# Minibinder design against a nucleotidyltransferase

The target was a nucleotidyltransferase, or possibly one domain of it. Its binding site was mostly helical, with nonpolar side chains set among acidic and basic ones.

Target sequence: MPEKSPVLYLEDILDSIEKIQKYLGDSSFDEFLENEMLIDAVIRNLEVIGEAAGHIAPEIRVKYPEIEWKKIVGLRNILIHDYSGIDLDIVWDVIKYRLNPLETNVRQVLKEEKSHEG

Starting 72-residue binder: MTMEELIAKLRELRKAGKREEGIAVVEENEEDFKEEIEEILEEEEPDEEETLKANRLLVYFWIFEDDEEEEQ

A model of the two together, with the target as the first chain:
């Protein structure tokens, strides 16, 4: 049985990053903390990112060590298992410091994987 | 230092807004804890609490990475 292409999972990651960025807009941390709907939407999309990353085959992941695969999957693990104890500071820091580099790297990986398939 | 103590230290540094100090702590410790994290996460029957602890530490390592122009 053919495995789902890494391209589709990579596109899921990019789509979710773009949604997070769109939902946040110019929000400050204080504004984020006060908006439960925004918090829920951001967390859901971070979970989608981690789930999609976890589905990408290890053989693909080792080709692209610039993406922090274990850390991305680890984020999903704490979000789904430690929801009541989640520290929104961590969520904010991932958004602030990690999403843009991740987006850049995933776009490059997607470009390379499409050229091989294509 | 134990994994729990490192997590607590990084959490404290984050809460205090001491990002540069957090980055330095991660740079000093990430390699030392790499095998312990892998051991926990790759166990045949992983313990849920140990898995959460290991993944929380991985995420702290991620948010405190020093490879960005964070103020540019």

All structures and shifts in binding described here were computed, and none was checked by measurement. Every change was made in the binder, and each mutant was built on, and compared with, the best design so far.

## 1. E38T/E42P/L52R/L58V

E38T/E42P/L52R/L58V left the binder's predicted hold far looser than that of the starting design. In binder helix 3, Leu52 had packed against target Ile78 and Asp82, and Leu58 against target Lys70 and Lys71. The mutant could not be placed reliably. Lost packing or a proline disrupting helix 2 may have been responsible.

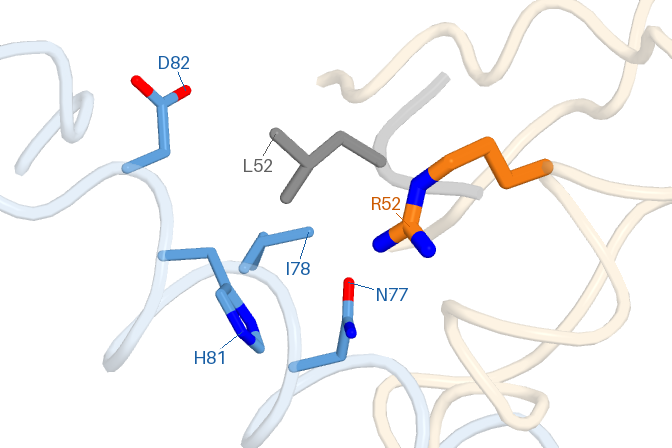
L52R, laid onto the earlier design's pose, near target Ile78, His81 and Asp82, with the old side chain gray, the new one orange and target residues blue. Throughout, dashed lines are the polar contacts of just the one model drawn; the discussion ignores those that don't recur across predictions.

## 2. R56D/I63M/E65W/E68Y

For R56D/I63M/E65W/E68Y, the predicted binding outlook was strongly negative. Binder Arg56 had formed a salt bridge with target Asp82, which an aspartate would tend to repel. Binder Ile63 had rested on target Asp93 and Val94, and binder Glu65 had paired with target Lys71 and Arg98. No dependable pose emerged to show which change mattered.

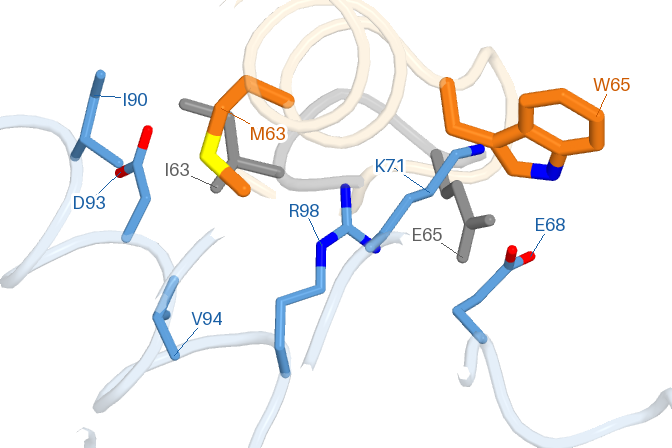
I63M and E65W near target Lys71, Asp93, Val94 and Arg98.

## 3. L58Y

L58Y seemed to hurt predicted binding. Binder Leu58 had lain against target Lys70 and Lys71, whereas tyrosine met only Lys71. Lysine has a long hydrocarbon stem, and leucine's shape probably suited this pair of stems better.

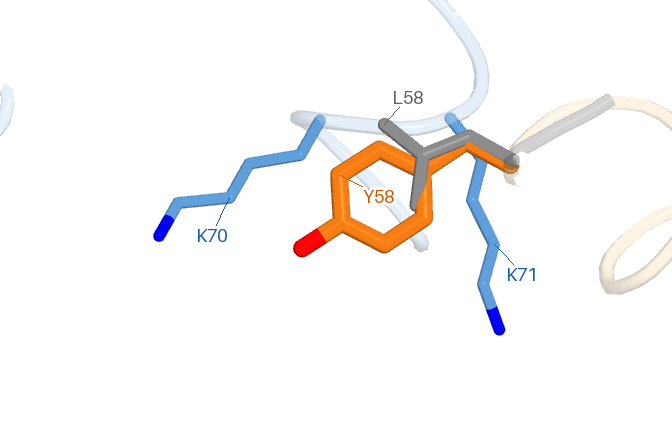
L58Y beside target Lys70 and Lys71.

## 4. L41I/N55Q/L58I/V59N

L41I/N55Q/L58I/V59N was predicted to bind far more weakly than the best design so far. In helix 3, binder Asn55 had touched target Gly74 and hydrogen-bonded to target Asn77, while binder Val59 had covered target Leu75 and Ile78. The new pose was uncertain, though a polar asparagine plausibly matched that nonpolar patch poorly.

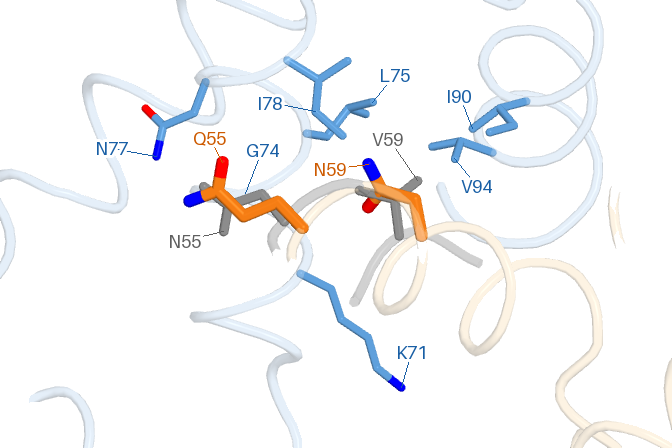
V59N and N55Q near target Gly74, Leu75, Asn77 and Ile78.

## 5. E48N/L52F/V59L/W62K

E48N/L52F/V59L/W62K greatly loosened the modelled hold. Binder Trp62, in helix 3, had spanned target Glu68, Lys71, Ile72, Leu75, Val94 and Arg98. Lysine offered a charge in place of a broad ring, a possible cause, but the changes came together and yielded no trustworthy pose.

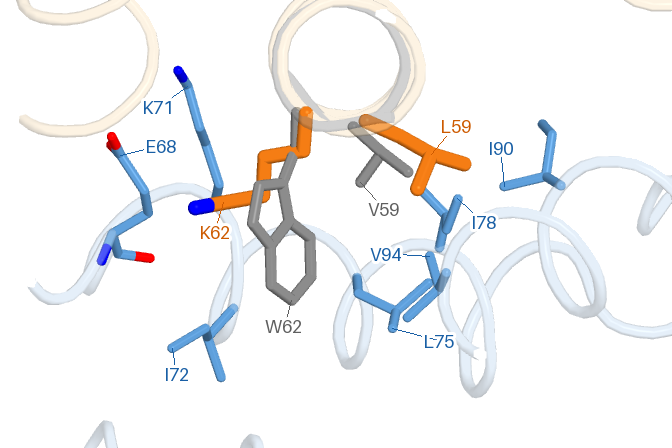
W62K and V59L, laid onto the earlier design's pose, near target Ile72, Leu75, Ile78 and Val94.

## 6. R14Q

The computed outlook for R14Q was positive, and it became the best design so far. In helix 1, binder Arg14 had formed a salt bridge with target Asp93. Glutamine still packed against target Asp89 and Asp93, but hydrogen-bonded to the former's backbone and to the latter. A shorter, neutral side chain apparently fitted this acidic edge better.

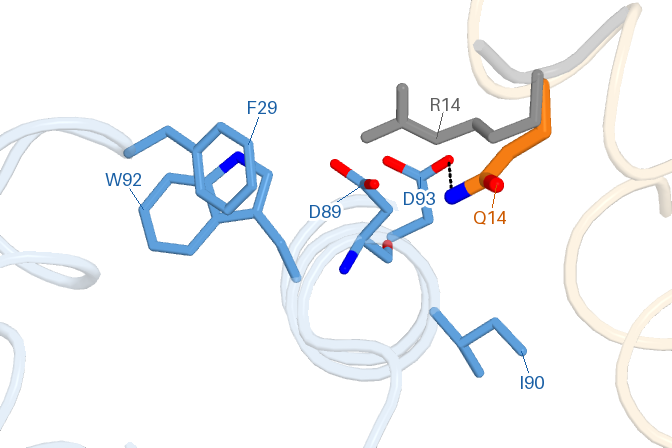
R14Q beside target Asp89 and Asp93.

## 7. E30A

E30A seemed not to matter for predicted binding and was not kept. Alanine gave up the salt bridge from binder Glu30, in helix 2, to target Lys71, while binder Asn55 picked up a hydrogen bond to target Asn77. The bridge was either dispensable or compensated for.

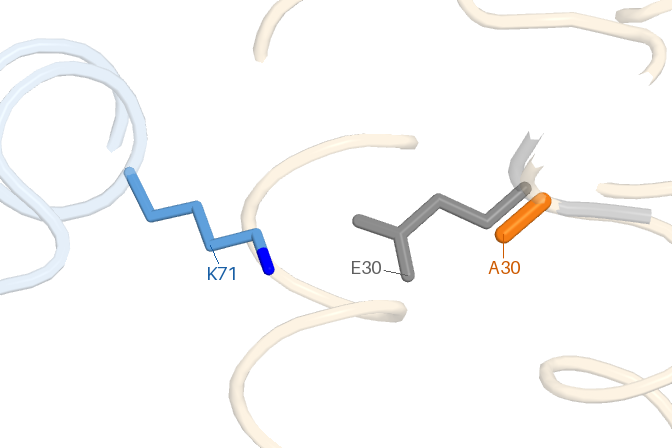
E30A near target Lys71.

## 8. E30K/I40L/L58I/I63V

E30K/I40L/L58I/I63V was computed to bind much more weakly. Binder Lys30 made no lasting contact, and Ile58 missed target Lys70. Binder Val63 retained the packing on target Asp93 and Val94, but binder Trp62 lost target Leu75 and binder Glu65 lost its bridge to target Arg98. Helix 3 may have seated less well overall.

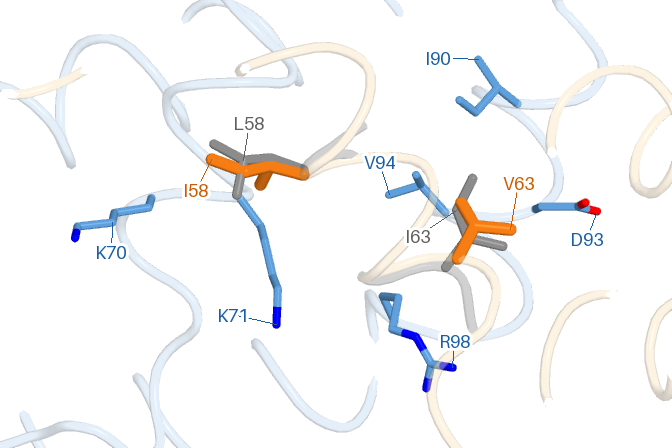
I63V and L58I near target Lys70, Lys71, Asp93 and Val94.

## 9. N29L/E65Q/D66I/E71L

N29L/E65Q/D66I/E71L tightened the predicted hold and was carried forward. In the binder's terminal loop, Gln65 gave up the salt bridges to target Lys71 and Arg98 but stayed against target Glu68, now without a like charge. Binder Ile66 only grazed target Arg98, and Leu29 and Leu71 made no steady contact. Trimming the loop's negative charge may have helped, though no change was isolated.

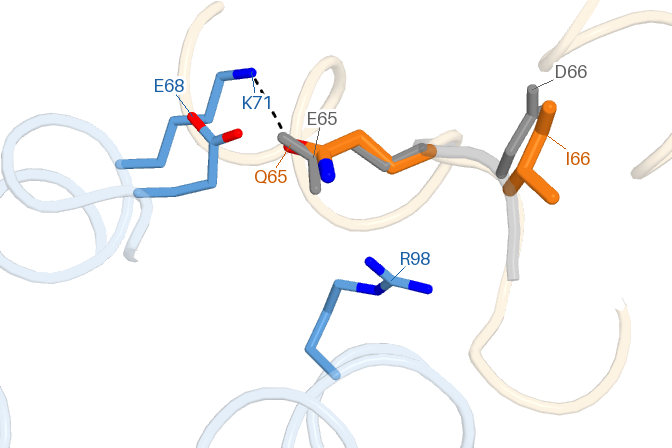
E65Q and D66I near target Glu68, Lys71 and Arg98.

## 10. R11K/E27A/E38D/D67T

R11K/E27A/E38D/D67T had a favorable predicted outlook and became the best design so far. Binder Asp38, in helix 2, formed a salt bridge with target Lys70, which glutamate had only brushed. In the loop, binder Thr67 settled against target Tyr97, which aspartate had hardly reached. Either could have contributed, while binder positions 11 and 27 remained peripheral.

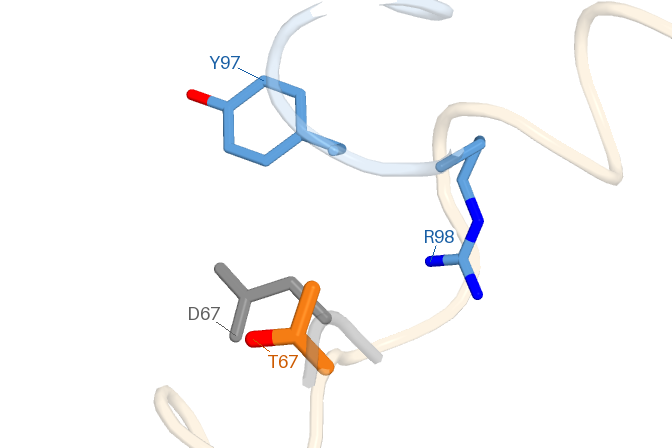
D67T near target Tyr97 and Arg98.

## 11. Q14R/E30Y/V59N/Q65E

Q14R/E30Y/V59N/Q65E appeared to hurt predicted binding badly. It undid the helpful glutamine at binder position 14, and Tyr30 lost the link to target Lys71. Binder Asn59 hydrogen-bonded to the backbone of target Lys71 but pressed a polar group against target Leu75, Ile78 and Ile90, probably at a cost. Binder Trp62 also lost target Leu75.

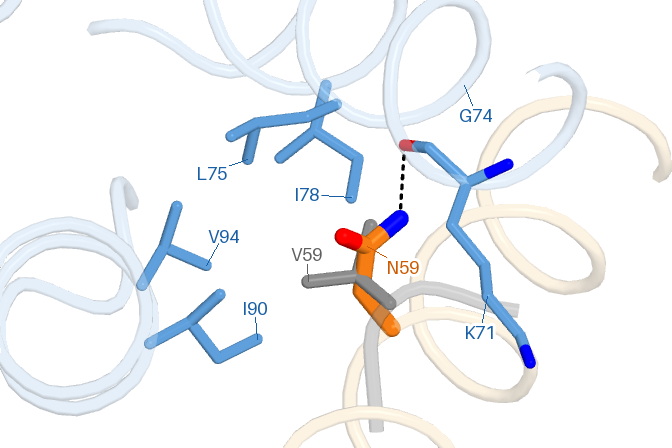
V59N among target Lys71, Leu75, Ile78 and Ile90.

## 12. Q65E

Q65E was predicted to bind about as strongly as the best design so far, and glutamine stayed. Glutamate traded a hydrogen bond with target Glu68 for a nearby like charge, but kept the packing there and the backbone hydrogen bond to target Arg98. This suggested that E65Q alone did not explain the gain in mutant 9.

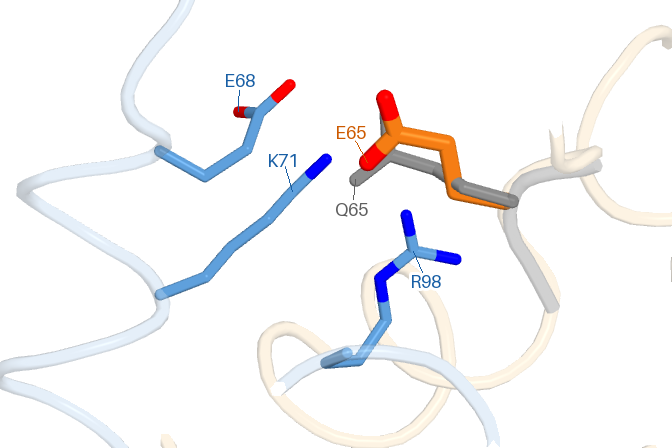
Q65E near target Glu68, Lys71 and Arg98.

## 13. W62F

W62F left the modelled hold about as it was and was not adopted. Phenylalanine still met target Glu68, Lys71, Ile72 and Arg98 but fell short of Leu75 and Val94, while binder Phe61 gained packing on target Lys71. A smaller aromatic ring apparently sufficed, perhaps with its neighbor's help.

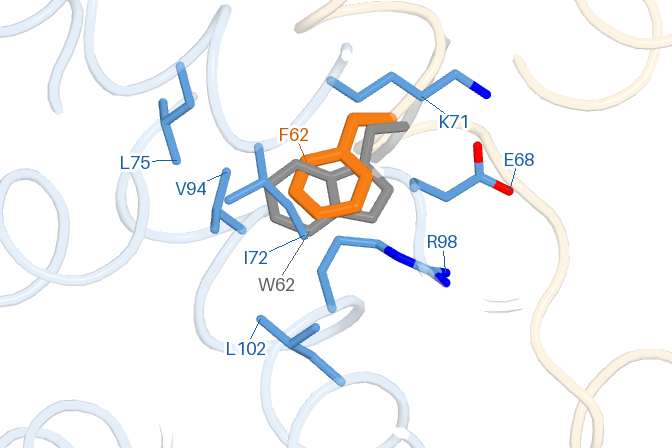
W62F among target Lys71, Ile72, Leu75, Val94 and Arg98.

## 14. E30M

The predicted outlook for E30M was negative. Methionine scarcely reached target Lys71, the salt-bridge partner of binder Glu30. Since alanine had given up the same bridge without penalty in an earlier design, that loss alone did not explain the result.

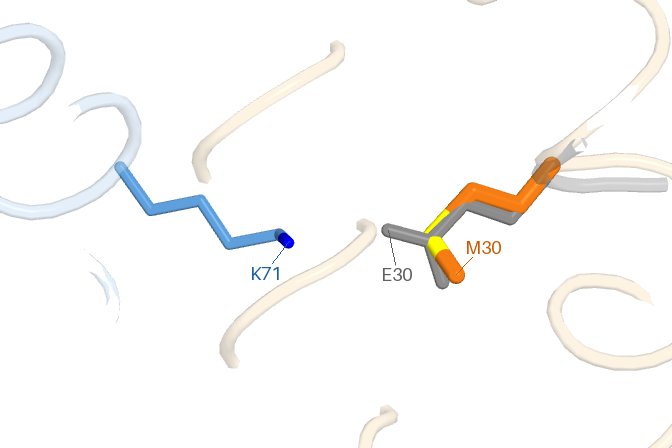
E30M near target Lys71.

## 15. Q14R/E30K/V59L/Q65E

Q14R/E30K/V59L/Q65E seemed very damaging to predicted binding. Binder Lys30 put a like charge near target Lys71. Binder Arg14 bridged to target Asp89 and Asp93, but binder Lys15 lost its own bridge to Asp89. Binder Leu59 added contact with target Ile90, while binder Trp62 lost target Leu75. Repulsion and crowding may have outweighed the new contacts.

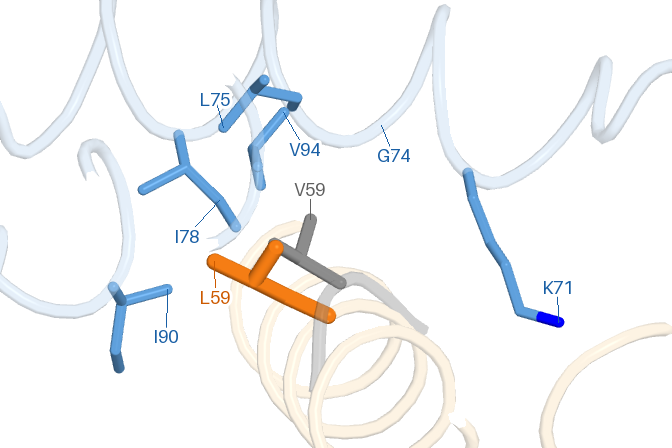
V59L among target Leu75, Ile78 and Ile90.

## 16. R19F/L58D/I66Q/E70L

R19F/L58D/I66Q/E70L was expected to bind far more weakly. Binder Asp58 formed a salt bridge with target Lys71 but lost target Lys70, as tyrosine and isoleucine had. In helix 2, Phe19 touched target Asp93 instead of Tyr97, which binder Leu70 now met. Binder Leu52 and Trp62 lost target Ile78 and Leu75, respectively, so weaker nonpolar packing was a plausible cause.

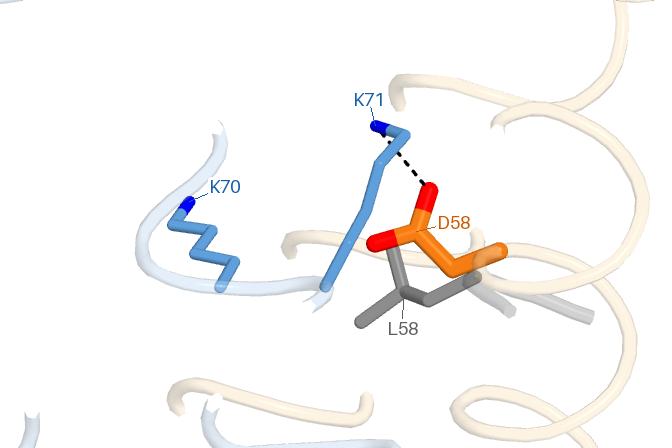
L58D beside target Lys70 and Lys71.

## 17. L52I

L52I left the predicted hold essentially unchanged and was not kept. Binder Leu52 had packed against target Ile78, whereas isoleucine leaned on target His81. One nonpolar contact apparently substituted for the other.

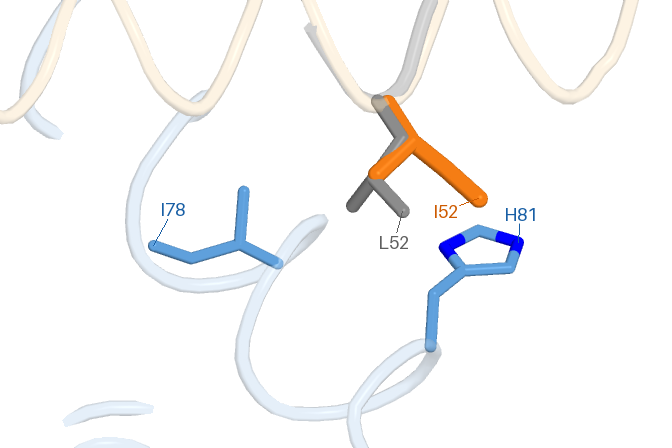
L52I near target Ile78 and His81.

## The final design and what the target favors

Mutant 10 was the best overall, with a confidently modelled interface and far better predicted binding than the start. It carried R11K/R14Q/E27A/N29L/E38D/E65Q/D66I/D67T/E71L.

Final sequence: MTMEELIAKLKELQKAGKREEGIAVVAELEEDFKEEIDEILEEEEPDEEETLKANRLLVYFWIFQITEEELQ

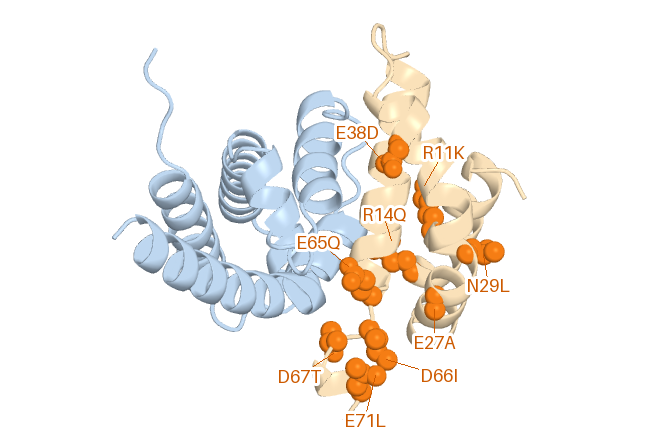
The whole final complex, with the target pale blue, the binder pale orange and side chains that differ from the start as orange spheres.

The predictions favored keeping the binder's helix 3 as the core of the interface. That meant leucine at position 58 against target Lys70 and Lys71, tryptophan or phenylalanine at 62 by target Ile72, and leucine or isoleucine at 52. Binder Val59 covered target Leu75 and Ile78, Tyr60 and Ile63 covered target Ile90 and Val94, and Arg56 paired with target Asp82, though none of these was tested alone.

Around that core, the predictions preferred glutamine to arginine at binder position 14, facing target Asp89 and Asp93. Binder Asp38 by target Lys70, Thr67 on target Tyr97 and a less acidic terminal loop appeared in improved designs, but only in groups of changes. Position 65 accepted glutamine or glutamate, and position 30 glutamate or alanine.

The predictions argued against tyrosine at binder position 58 and methionine at 30. On weaker evidence from combined changes, they also disfavored other replacements for Leu58, asparagine or leucine at 59, and lysine at 30 or 62. Extra salt bridges did not rescue predicted binding in mutants that disturbed the packing of helix 3.